Interviewer: How does a nanobody grip a sheet where greasy valines and leucine lie among charged side chains? That is the problem at this site on an archaeal PaaI family thioesterase.

The target sequence is: MDRDAILARMSDDAKPYIDAIVDMYEAPFARYIGIEIESLEKDRAVCSLELRPELMNSMGRGHGGAVYALIDHTFAIACNMSHPSTGQSNNVVFYRPASGKLTAVCVPINRSRSLEMYDVRVLNGEGKLVASSTCTAFVLRSE

The starting nanobody is: EVQLVESGGGLVQAGGSLRLSCVASGITLDTFENAWYRQPPGNERDWVATIIIGTTVAADSVKGRFTVSRDNAKNTLYLQMNSLEPEDTATYYCWDEDNDIWGQGTLVTVSS

Designer: It has to cover the nonpolar patches while accommodating the charges. Structures and outcomes here all come from computation, not measurement. Numbering runs sequentially along each chain, with no antibody scheme. Mutations are always in the binder, and each design is compared with the reference, the best so far.

Interviewer: T50, in CDR2, rests against target L123. What would you expect T50->A to do to binding?

Designer: Probably weaken it greatly. No reliable bound structure emerges, which suggests alanine is too small to supply that contact. The start remains the reference.

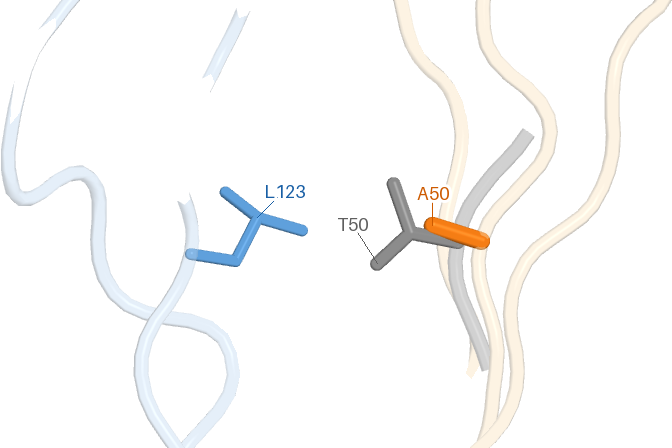
T50->A beside target L123, with the old side chain gray, the new one orange and target residues blue. These views use one predicted model apiece and draw its polar contacts as dashes; only those that persist from model to model count as bonds in the text.

Interviewer: E33, in CDR1, forms a salt bridge with target R121, and T56 grazes target V46. Is predicted binding lower or higher after E33->Q + T56->P?

Designer: Higher, so both carry forward. Q33 hydrogen-bonds to R121, and P56 has no lasting contact. The salt bridge seems dispensable, though either mutation could explain the gain.

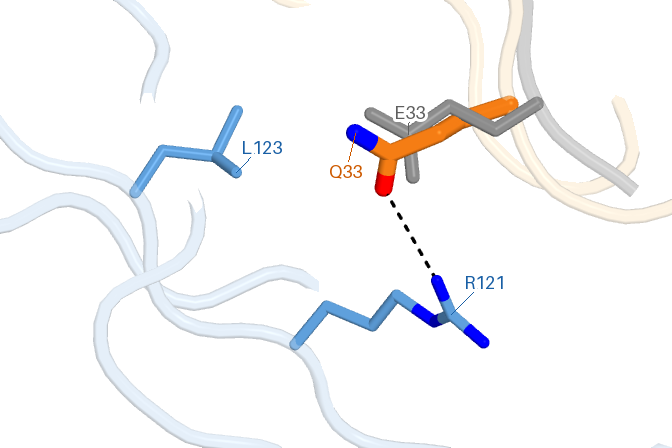
E33->Q with target R121 and L123.

Interviewer: I52, in CDR2, lies against target V105 and R121. Is I52->L a predicted improvement?

Designer: Yes, and it becomes the reference. Leucine keeps both contacts and adds target L123. Binder Q33 and Y37 now hydrogen-bond to the backbone of target G127, while hydrogen bonds to target R44 and R121 disappear. Branching farther from the backbone may suit this patch.

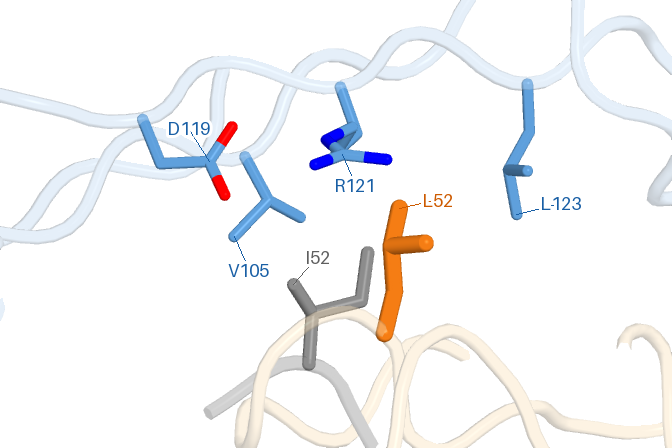
I52->L with target V105, R121 and L123.

Interviewer: F32 leans on target R121, and L52 spans target V105, R121 and L123. Assess whether F32->Y + L52->F damages binding.

Designer: It does; predicted binding suffers. Y32 only brushes R121. F52 reaches target V107 and D119 but leaves L123, and Q33 loses its bond to G127. The ring may shift the fit, but I can't separate the mutations.

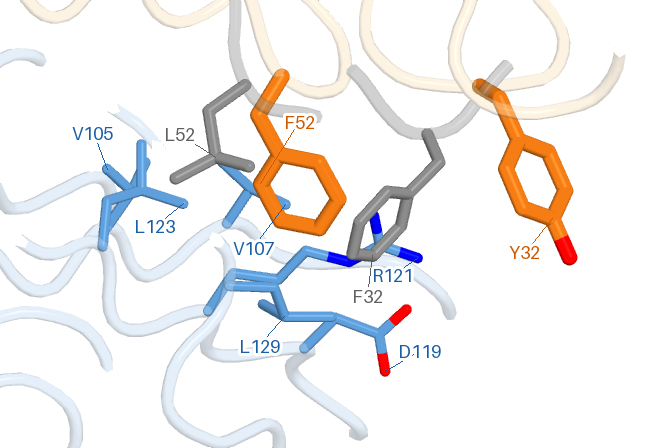
F32->Y + L52->F with target V105, V107, D119, R121 and L123.

Interviewer: T50 and L52 both touch target L123, with L52 also on V105 and R121. Can T50->W + L52->V out-bind the reference?

Designer: No, it is predicted to fall short. Tryptophan adds target T103 and G127, but valine loses R121. Binder Y37 loses its bond to G127, and W47 loses target L123 and E126. The extra bulk may displace these framework residues.

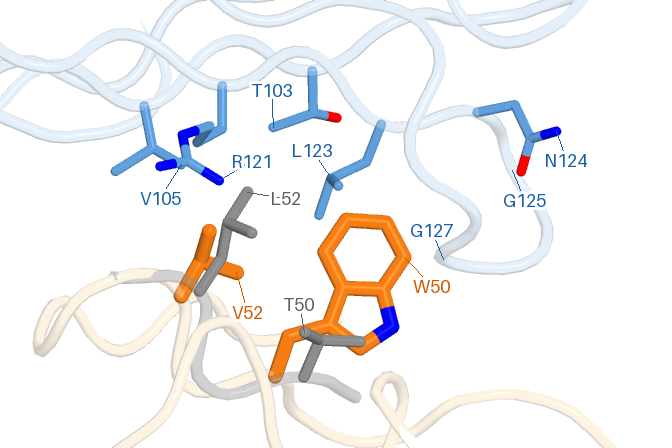
T50->W + L52->V with target T103, V105, R121, L123 and G127.

Interviewer: Q33 bonds to the target's G127 backbone, and L52 has its usual three partners. What do you expect from restoring the original residues with Q33->E + L52->I?

Designer: Probably weaker binding. The salt bridge to target R121 and hydrogen bonds to target R44 return, but position 52 leaves L123 and both G127 bonds go. The L123 and G127 contacts appear to be worth more.

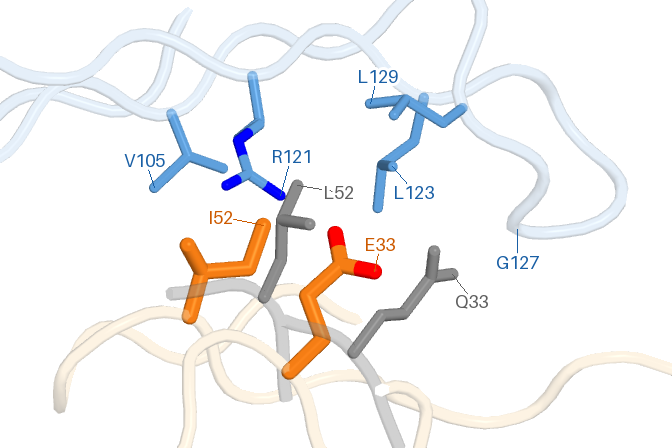
Q33->E + L52->I with target V105, R121, L123 and G127.

Interviewer: F32 still lies against target R121. Does predicted binding rise or fall with F32->D?

Designer: It rises, giving a new reference. Aspartate stays against R121 and adds a salt bridge. The likely benefit is pairing that positive charge while Q33 remains available for the target's loop.

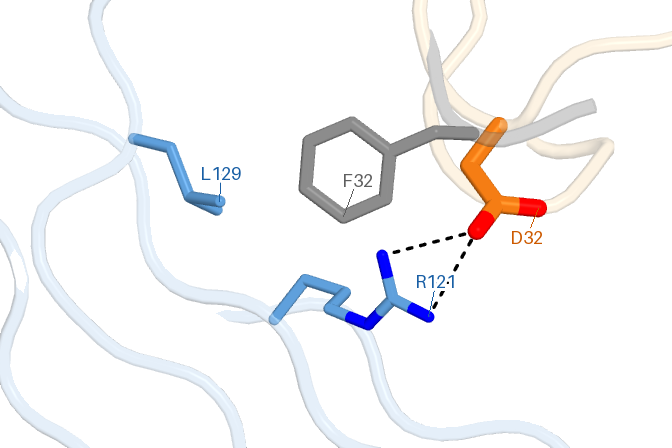
F32->D with target R121 and L129.

Interviewer: L52 covers target V105, R121 and L123, while W95, in CDR3, skims target K128. Does L52->G + W95->Q improve binding?

Designer: No, it is a large predicted regression, with no trustworthy complex. Glycine presumably leaves a hole at the center, though losing tryptophan could also destabilize the nanobody.

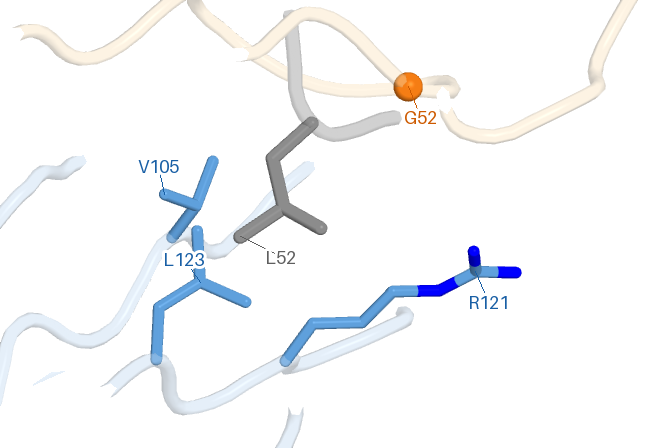
L52->G with target V105, R121 and L123.

Interviewer: T31 has no stable target contact, and T55 touches target V105. Does T31->S + T55->V harm binding?

Designer: It doesn't; predicted binding improves, and both stay. S31 remains unengaged and V55 keeps V105, although Q33 loses its G127 bond. Swapping a hydroxyl for a methyl plausibly suits the nonpolar neighbor, but that change isn't isolated.

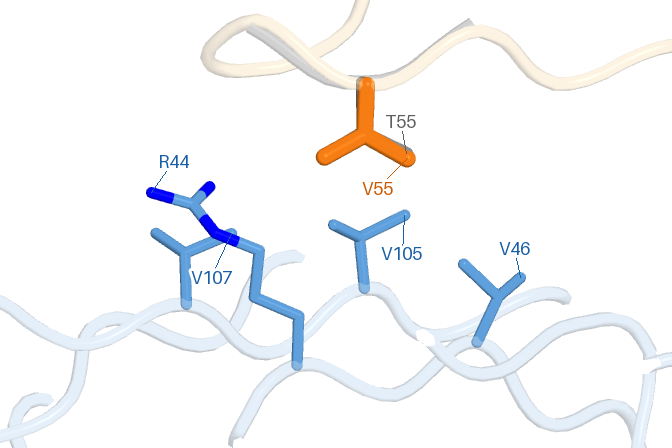
T55->V with target R44, V46, V105 and V107.

Interviewer: N99, in CDR3, makes no consistent target contact. Can N99->Y beat the reference?

Designer: No, they roughly tie in the prediction, so N99 stays. Tyrosine finds no partner either, which probably explains the indifference.

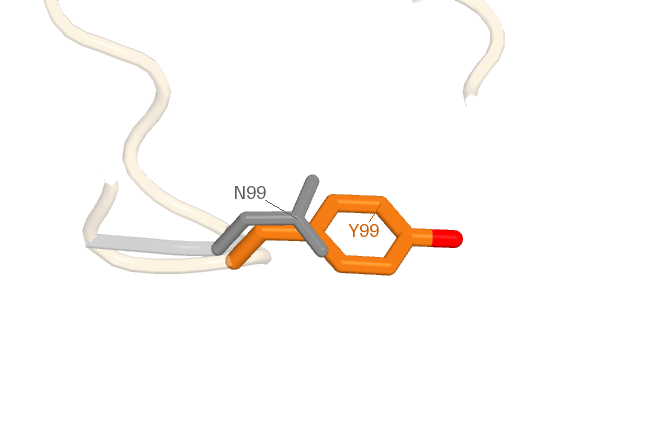
N99->Y, with no target residue close enough to draw.

Interviewer: N34 has no steady partner, and E97 just grazes target L129. What should N34->L + E97->A do to binding?

Designer: Probably strengthen it, and both join the reference. Neither new residue holds the target, yet Q33 and Y37 regain their bonds to target G127, and W95 settles against target K128. The effect looks indirect, perhaps through how the binder's loops sit.

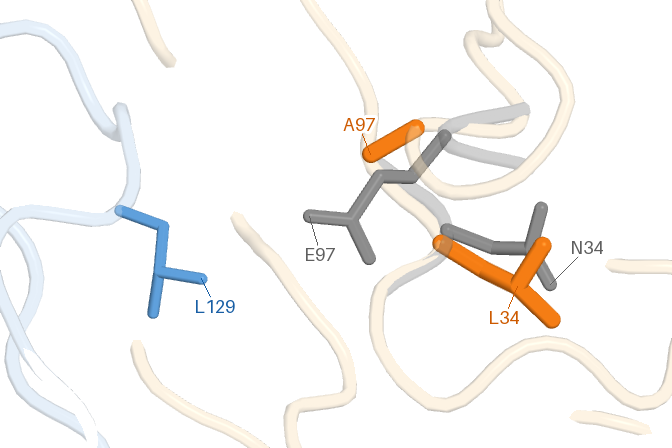
N34->L + E97->A with target L129.

Interviewer: V57, in CDR2, contacts target V46 and T103, and L52 holds the central patch. Is predicted binding lower or higher after L52->P + V57->T?

Designer: Much lower, and no dependable bound arrangement appears. Proline may distort CDR2, while threonine puts a hydroxyl on a largely nonpolar surface. Either could be responsible.

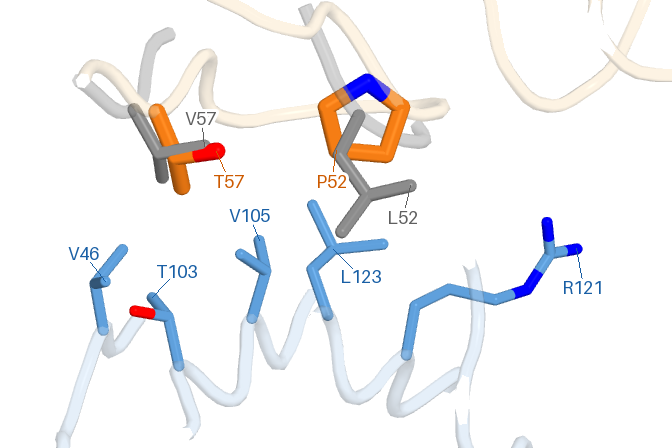
L52->P + V57->T with target V46, T103, V105, R121 and L123.

Interviewer: D32 pairs with target R121, which L52 touches along with V105 and L123. Is D32->I + L52->V an improvement?

Designer: No, predicted binding drops sharply. V52 keeps all three partners, but I32 has none. Both G127 bonds vanish, as does the contact between T50 and L123. Losing the salt bridge probably matters, though the shorter valine may contribute.

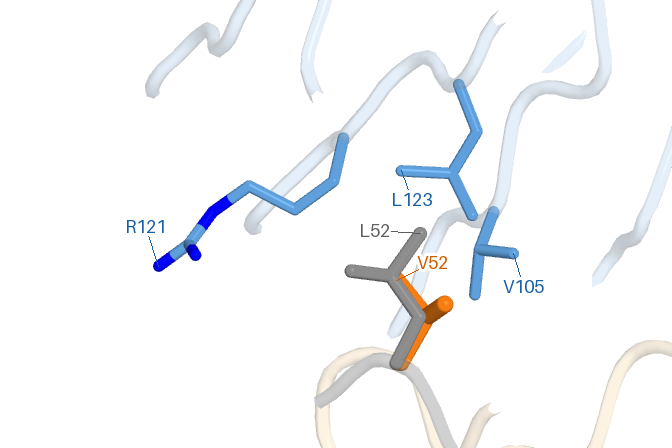
L52->V with target V105, R121 and L123.

Interviewer: Q33 bonds to target G127, and V55 touches target V105. Assess whether Q33->V + V55->F hurts binding.

Designer: It does, according to the prediction. Valine's side chain cannot hydrogen-bond, and V33 loses contact. F55 spreads onto target S39, E41, R44 and V46, while V57 loses V46. Covering that mostly polar edge apparently fails to compensate.

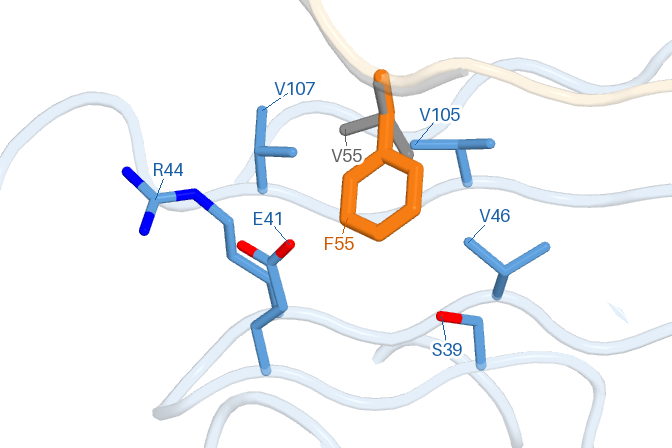
V55->F with target S39, E41, R44, V46 and V105.

Interviewer: V57 sits against target V46 and T103. Can V57->Y out-bind the reference?

Designer: No, its predicted binding is weaker. Tyrosine keeps both and reaches target E38, but binder D60 now lies near that like charge, and T50 loses target L123. The ring seems too large to leave its neighbors in place.

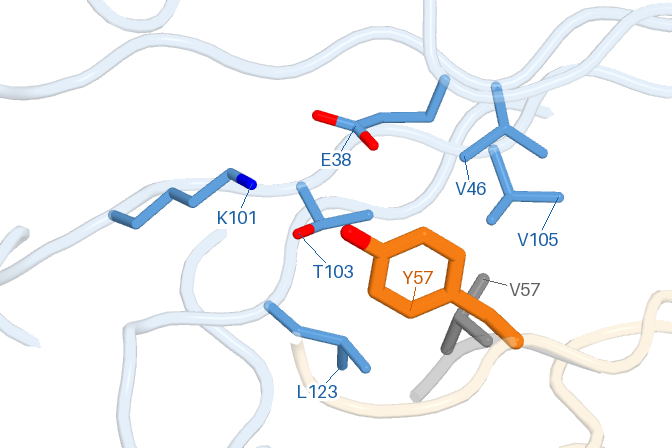
V57->Y with target E38, V46, T103 and L123.

Interviewer: V55 meets target V105, and V57 meets target V46 and T103. What would you expect from V55->I + V57->D?

Designer: Probably far weaker binding. I55 adds target R44 and V107, but D57 hardly reaches T103, and both W47 and T50 lose target L123. I suspect the cost of putting a charge against V46, although isoleucine isn't cleared.

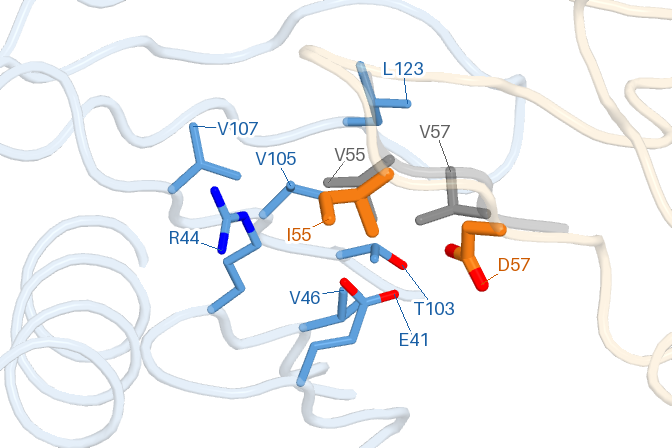
V55->I + V57->D with target R44, V46, T103, V105 and V107.

Interviewer: Which design is best overall?

Designer: The one carrying T31->S + F32->D + E33->Q + N34->L + I52->L + T55->V + T56->P + E97->A. It is predicted to bind far better than the start, with a confidently modelled interface.

Its sequence is: EVQLVESGGGLVQAGGSLRLSCVASGITLDSDQLAWYRQPPGNERDWVATILIGVPVAADSVKGRFTVSRDNAKNTLYLQMNSLEPEDTATYYCWDADNDIWGQGTLVTVSS

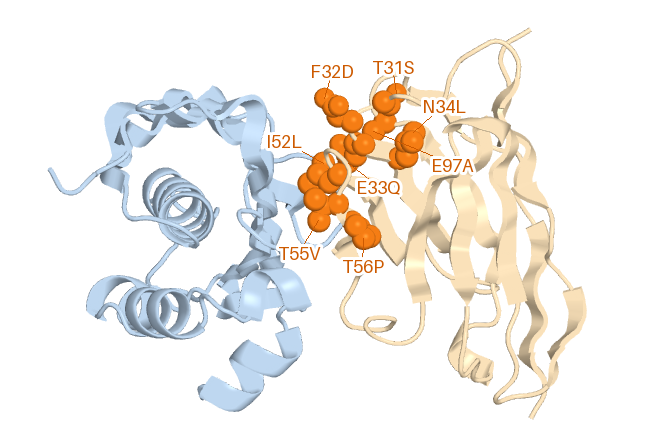
The final complex, with the target pale blue, the binder pale orange and side chains that differ from the start as orange spheres.

Interviewer: What does this target want from a binder?

Designer: The predictions favor a close-fitting, mostly aliphatic CDR2 across the sheet. Binder L52 spans target V105, R121 and L123, with I53 extending to V107 and D119. Valines at 55 and 57 cover target V105, V46 and T103. Binder T50 and W47 meet L123, a contact that several weaker designs lose.

Around that core, they favor aspartate at binder position 32 for target R121, and hydrogen-bond donors, Q33 and Y37, for the backbone around target G127. Binder W95 lies against target K128, while framework D60 and K63 pair with target K101 and E38.

They disfavor alanine at 50 and tyrosine at 57. With less certainty, because the mutations come in pairs, they argue against aromatic rings at 50, 52 or 55, smaller residues or proline at 52, polar residues at 57, and aliphatic ones at 32 or 33. A bigger side chain that touches more of this target often costs its neighbors their contacts.